Editing a minibinder against a flavorubredoxin

Target, anaerobic nitric oxide reductase flavorubredoxin from an Anaerolineales bacterium (possibly a single domain): MYGNTERMMEVVAQGIMDEGVPVNIYNVSRVTISKILPSLWLNRGVMIGAPTYEGGLFPDMAHVMKMALRKHIFNKYTAGFGSHAWLGGGQREYNGRIEALKWTPFGNFEFKGAPDSEEMSKGRQFGAEFARFIKNV

Starting binder, 94 residues: SPFRLTDPEAVTRFARRVFERVRAENPDFLAGVDAVEFFDGGDDGDVELSDEDAERMRDAMRDLLDESVEEFFGDDDPEENVLFLYVLLRDPRR

Predicted structure:
């Protein structure tokens, strides 16, 4: 189960790379924000994958977005995905935060905590579609 | 590696150079805060920019990219990369 969720993250990232778009990947709970913010400043697109936590966006991810706002990192292109109640949970807070940041949303993807091969294929397609969106902006 | 990245240390050096350019042109810009502290989300680095200072940072960033992209990033185009931020639950309680 734990490995399946990590695998979904890798599958979404692979979808992006399938389209020839390089990715910079950070686990926000394990990397200092001083490494994240400069990349967020420079990269045009940002893909955000996080679980819902207490009806909202996971705290470490919310902190990154809070700091992006304080540093005025505006006008990015973004997509969000998550497993546990993303739609109607973490996504609600994500939407509010991206509005404040003036980021342009592409879409959202929710998957089950134990995704099967069909959900893996949908995750990969979601990543690829986001990459194509980024290439056309 | 399937996770080909813009060199994170090049990105950090670039961000510091932008900060230092704004400071050189605006001596009062965030006085007492260095570039490392500015990007650190910790106790001393939680600095909110004014709209004017944020514009100065954005302008300096654009100018420095135009002047120096090859110095920092070689043939890479850092703007074309996607930043992929994620969190994995450590211990799912279900």

In the starting model, binder residues 82 to 87 formed a strand between the target's N24–V28 and G45–G49 segments, bonding to both backbones. Binder helices covered target P38, W41 and L42, while a loop ran past target R70, K71 and H72. All structures and binding effects here were computed, and none was measured. Edited residues always belong to the binder.

1. The first mutant combined the loop edits F3Y, L49I and N81S. F3 had touched target M17 and I25, L49 the R70–H72 stretch, and N81 P22. As a result of the edits, predicted affinity increased, and all were carried forward. S81 added hydrogen bonds to target N24 and N43, and I49 leaned on H72. Either could have helped, while Y3 gave up I25.

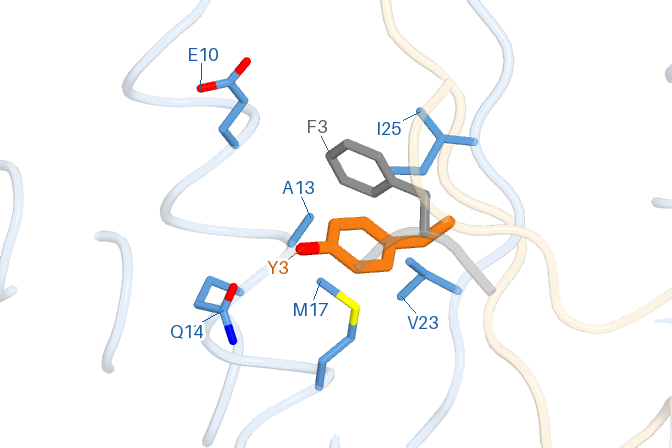
F3Y near target M17 and I25, with the old side chain gray, the new one orange and target residues blue. Dashes in these pictures mark polar contacts in a single prediction; the discussion ignores those that don't recur across predictions.

2. Next came L5A, F38I and E48L. L5 had touched target P22 and N24, F38 lay against K71, and E48 formed a salt bridge with R70. Benchmarked against the best design so far, this mutant ranked about equally for predicted binding and was set aside. The salt bridge vanished and I38 kept only its backbone bond to K71, suggesting these side chains were dispensable.

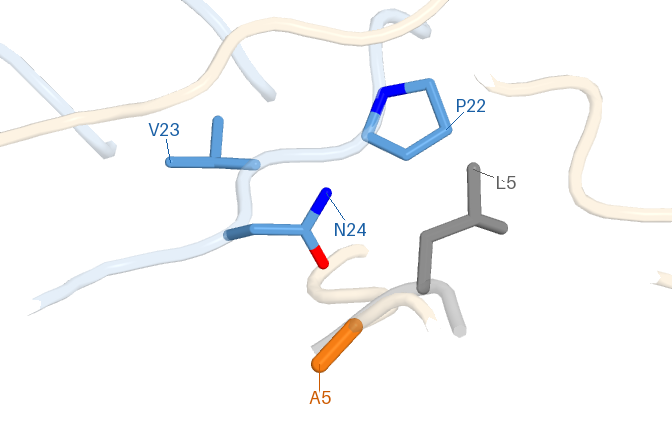
L5A beside target P22, V23 and N24.

3. R4E changed a loop residue that grazed the target, A15I a helix residue against target W41, and L85Y a strand residue among target V28, I36, V46 and M61. We'd expect binding on par with the best design so far, which stayed in place. E4 paired with target K35, I15 added P38, and Y85 reached L40 and V64. That greasy pocket apparently had room for a ring.

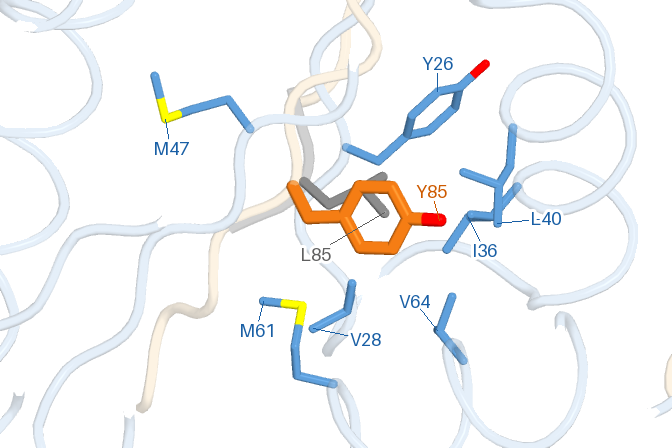
L85Y among target V28, I36, L40 and V64.

4. This mutant carried E9Q, L65P and V87N. E9 had no steady partner, helical L65 touched target L42, and strand residue V87 met V28 and F58. Judged against the best design so far, its predicted hold was far looser. No reliable pose emerged. Proline may have disrupted the helix, or polar asparagine may have suited its nonpolar neighbours poorly.

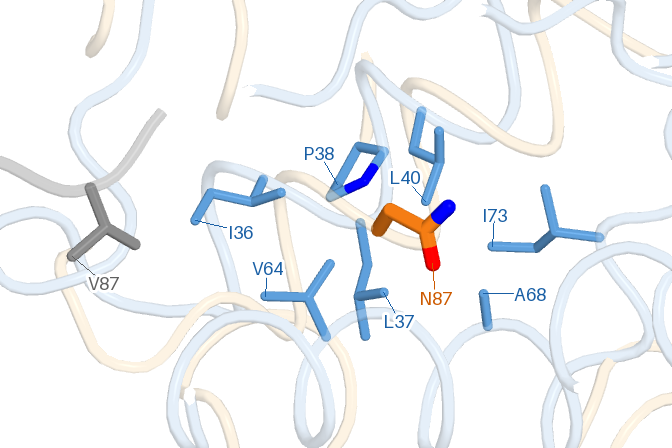
V87N, laid onto the earlier design's pose, near target I36, L40 and V64.

5. R4I and D40S altered loop residues that only brushed the target, while L83H replaced a strand leucine nestled against target Y26, S39, L40 and N43. With these edits, predicted affinity decreased. H83 kept its backbone bonds and gained a hydrogen bond to target S39, which probably failed to repay the cost of burying a polar ring.

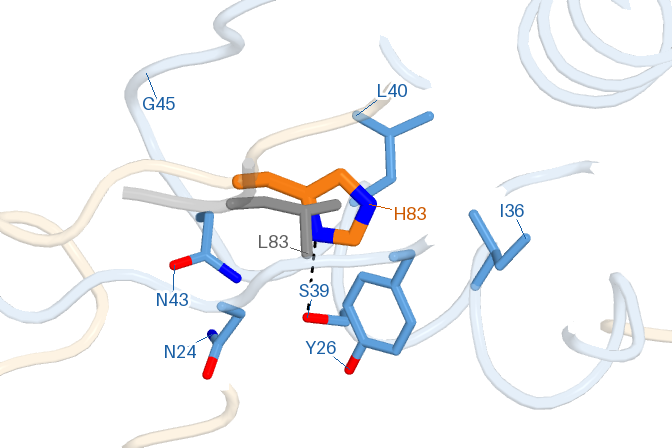
L83H among target Y26, S39, L40 and N43.

6. A54M, L85Q and L89I came together. Helical A54 had touched target H72, L85 filled its greasy pocket, and loop residue L89 met P51. The mutant ranked far below the best design so far for predicted binding. M54 and I89 gained contacts, but Q85 lost target Y26, I36 and V46. An amide in that pocket was the likeliest cause.

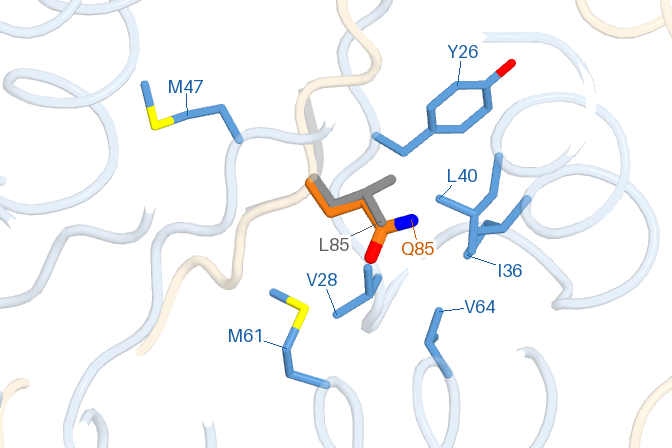
L85Q among target Y26, V28, I36 and M61.

7. The helices received F14L, F39G and D51Y. F14 had rested on target L42, F39 covered L37, P38 and W41, and D51 hydrogen-bonded to H72. We'd expect much weaker binding than for the best design so far. L14 hardly reached L42, G39 left its patch bare, and Y51 traded the bond for contact with H72 and F74. Lost hydrophobic cover plausibly explained the drop.

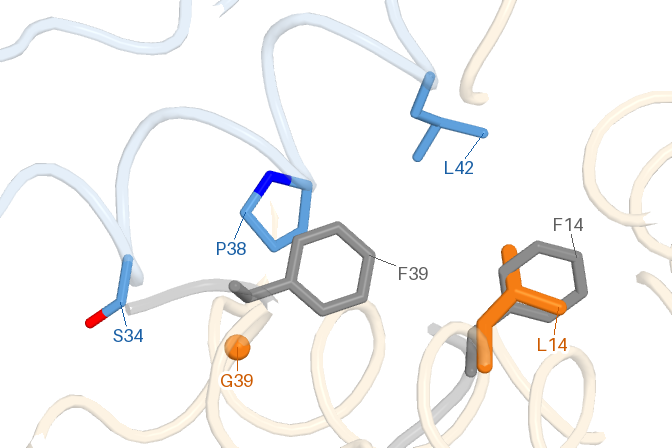
F39G and F14L near target S34, P38 and L42, with the old binder laid onto the new pose.

8. R58A joined L65P and L85Y. Helical R58 had bonded to the backbone of target H72, L65 touched L42, and L85 sat between I36 and V46. The predicted hold was far looser than that of the best design so far. Neither A58 nor P65 kept a steady contact. Since Y85 was tolerated in mutant 3, suspicion fell on the proline or the missing arginine.

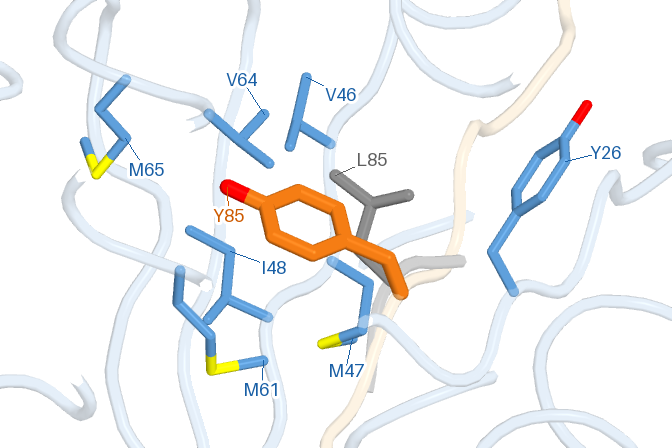
L85Y among target Y26, V46, I48 and V64.

9. F38E replaced the ring against target K71, and F84I a strand ring surrounded by target M9, V12, A13, I16, I25, M47 and F81. As a result, predicted affinity fell sharply. E38 made a salt bridge with K71, but I84 no longer reached M9, V12 or M47, probably leaving the pocket underfilled.

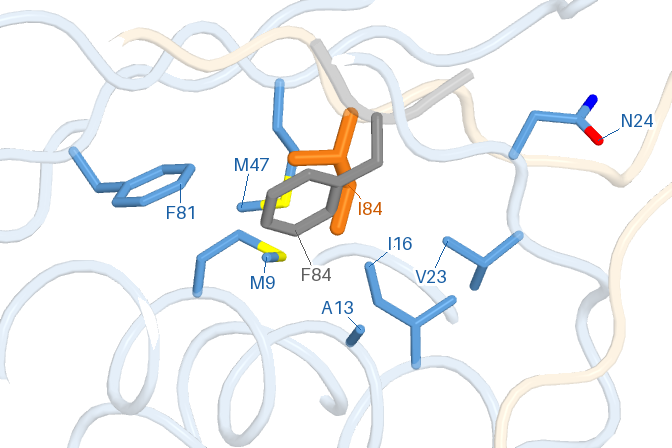
F84I among target M9, I16, M47 and F81.

10. D51I and F73L changed helix residues that had bonded to target H72 and touched L42, respectively. Benchmarked against the best design so far, the mutant ranked lower for predicted binding. I51 touched H72 without a hydrogen bond, and L73 had no steady contact. Either loss could account for the result.

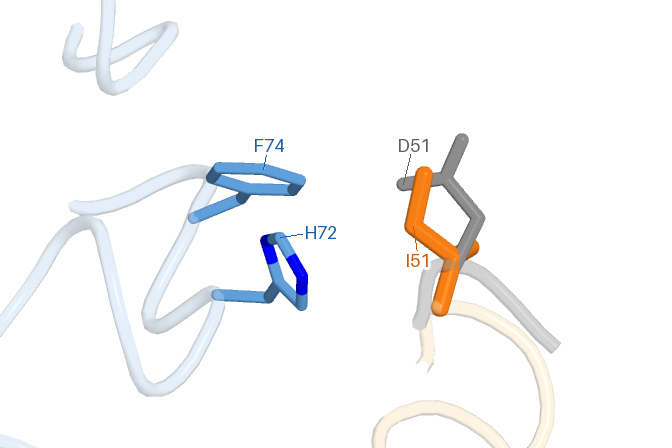
D51I beside target H72 and F74.

11. Next were F39A, L83G and L88S. F39 had covered target L37, P38 and W41, L83 lay against Y26 and L40, and loop residue L88 met Y2 and E6. We'd expect far weaker binding than for the best design so far. The model found no convincing placement, perhaps because so much nonpolar surface was removed and glycine loosened the strand.

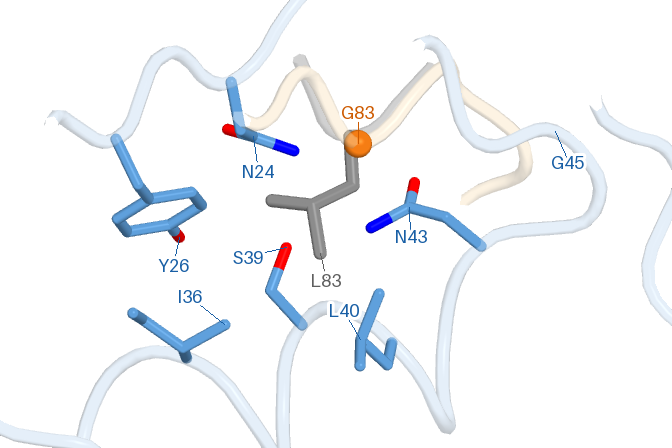
L83G among target Y26, S39, L40 and N43.

12. V82A and L83E altered neighbours on the strand, V82 facing target I16 and F130, and L83 facing Y26 and L40. Judged against the best design so far, the predicted hold was looser. A82 lost both hydrophobic partners. E83 bonded to target S39 and N43, but burying its charge was probably costly.

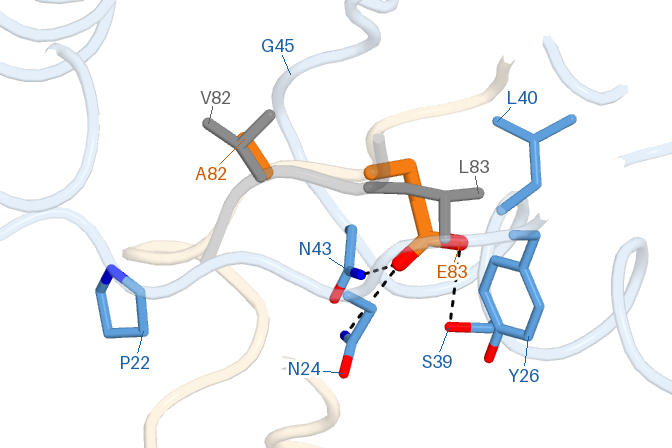
L83E and V82A near target P22, Y26, S39 and N43.

13. F14Y, F38P and V87Y changed residues that touched target L42, K71, and V28 with F58, respectively. With these edits, predicted affinity decreased greatly. There was no trustworthy pose to inspect. A proline in a helix or crowding at the strand's end might have been responsible.

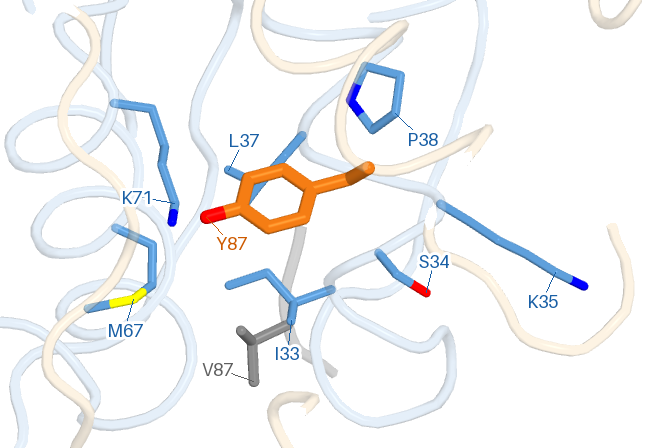
V87Y, laid onto the earlier design's pose, near target S34, L37 and P38.

14. This mutant combined M61R, F84W and Y86V. The binder's helical M61 had touched target W41 and L42, F84 occupied the pocket by M9 and M47, and strand residue Y86 met M9 and I25–N27. It ranked above the best design so far for predicted binding, and all its edits were kept. R61 retained its contacts and bonded to the backbone of W41, despite nearby target K76. W84 added V23 but lost I16, while V86 touched less and preserved its backbone bonds. The new bond or the larger ring may have helped.

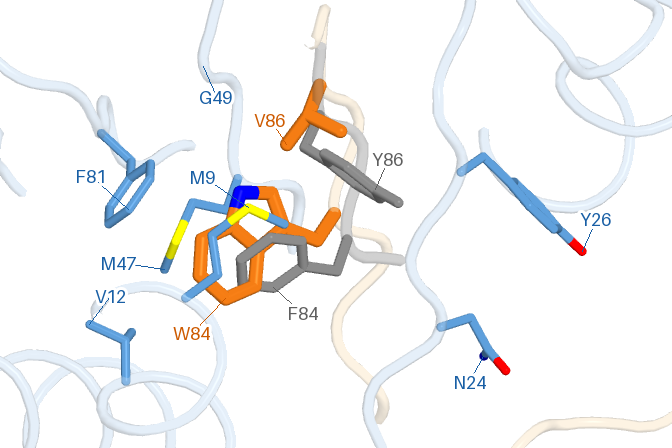
F84W and Y86V near target M9, V12, Y26 and M47.

15. Then came F14I, F39Y and E80H. F14 now touched target W41 and L42, F39 covered L37, P38 and W41, and loop residue E80 met K135. We'd expect much weaker binding than for the best design so far. H80 added target I134, but both I14 and Y39 lost W41, suggesting that covering this tryptophan mattered.

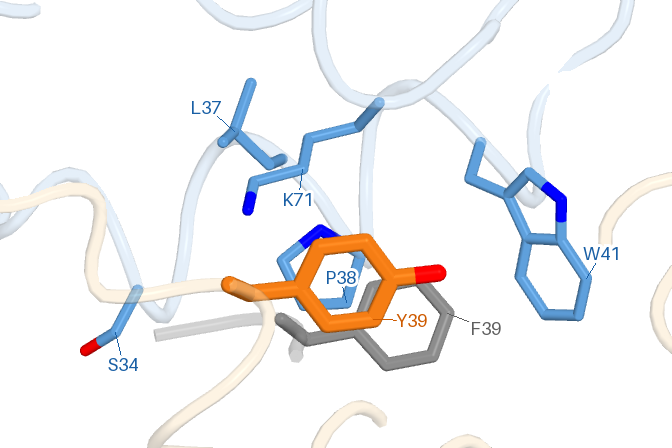
F39Y near target S34, L37, P38 and W41.

16. L5V, A54Q and V82F replaced residues touching target N24, H72, and I16 with F130, respectively. The predicted hold was far looser than that of the best design so far. The binder shifted, and F82 lost its pocket and backbone bonds, merely grazing target R44. The ring was probably too bulky, though V5 and Q54 also made little contact.

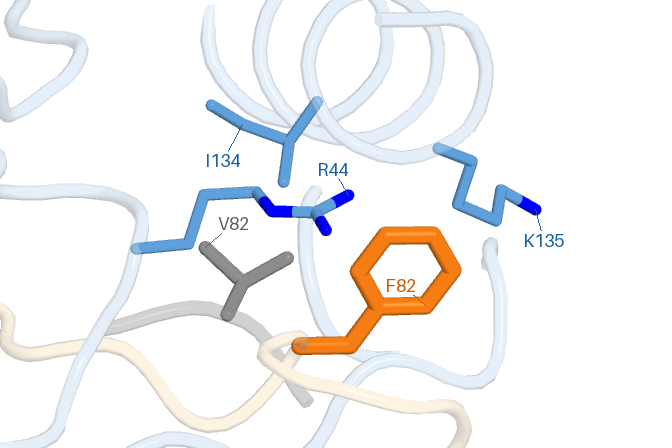
V82F near target R44, I134 and K135, with the old binder laid onto the new pose.

17. L5S and E80K changed loop residues that had touched target N24 and K135. As a result, predicted affinity increased, and both were kept. S5 made little contact. K80 bonded to the backbone of target K135 despite lying near positive R44, and binder E79 gained a salt bridge with R44. These polar contacts may explain the gain.

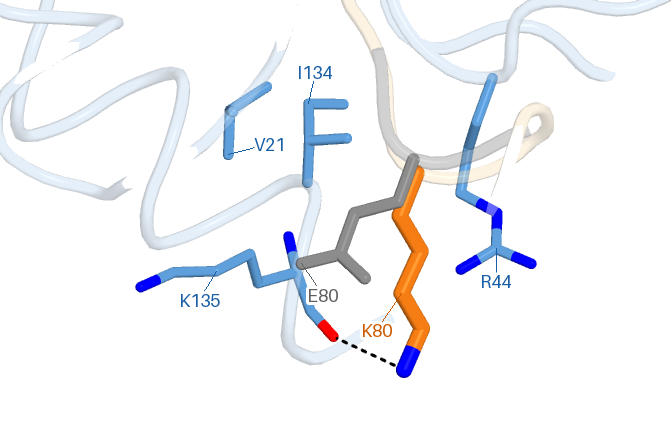
E80K near target R44, I134 and K135.

Mutant 17 was the best overall, with a confidently modelled interface and predicted binding far better than the start. It carried F3Y, L5S, L49I, M61R, E80K, N81S, F84W and Y86V.

Final binder: SPYRSTDPEAVTRFARRVFERVRAENPDFLAGVDAVEFFDGGDDGDVEISDEDAERMRDARRDLLDESVEEFFGDDDPEKSVLWLVVLLRDPRR

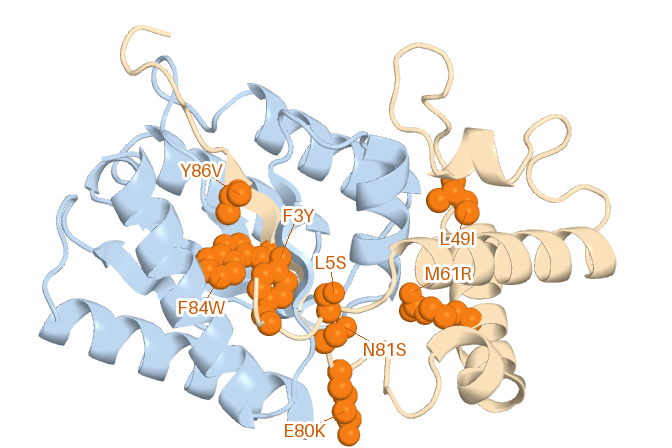
The final complex, with the target pale blue, the binder pale orange and side chains that differ from the start as orange spheres.

Because edits came in groups, the lessons for single positions are inferences. The predictions favor a binder strand bonded to the target on both edges, with compact valines at 82 and 87, leucine at 83, a large aromatic at 84, and leucine or possibly tyrosine at 85. They also favor phenylalanines at binder 14, 39 and 73 over the target's L37–L42 patch.

Around that core, the favored design has polar contacts from binder D51 and R58 to target H72, R61 to the W41 backbone, and residues 79 to 81 to N43, R44 and K135. The predictions argue against prolines in the helices, polar side chains at 83 or amides at 85 and 87, bulk at 82, and stripping the cover from target W41 and L42.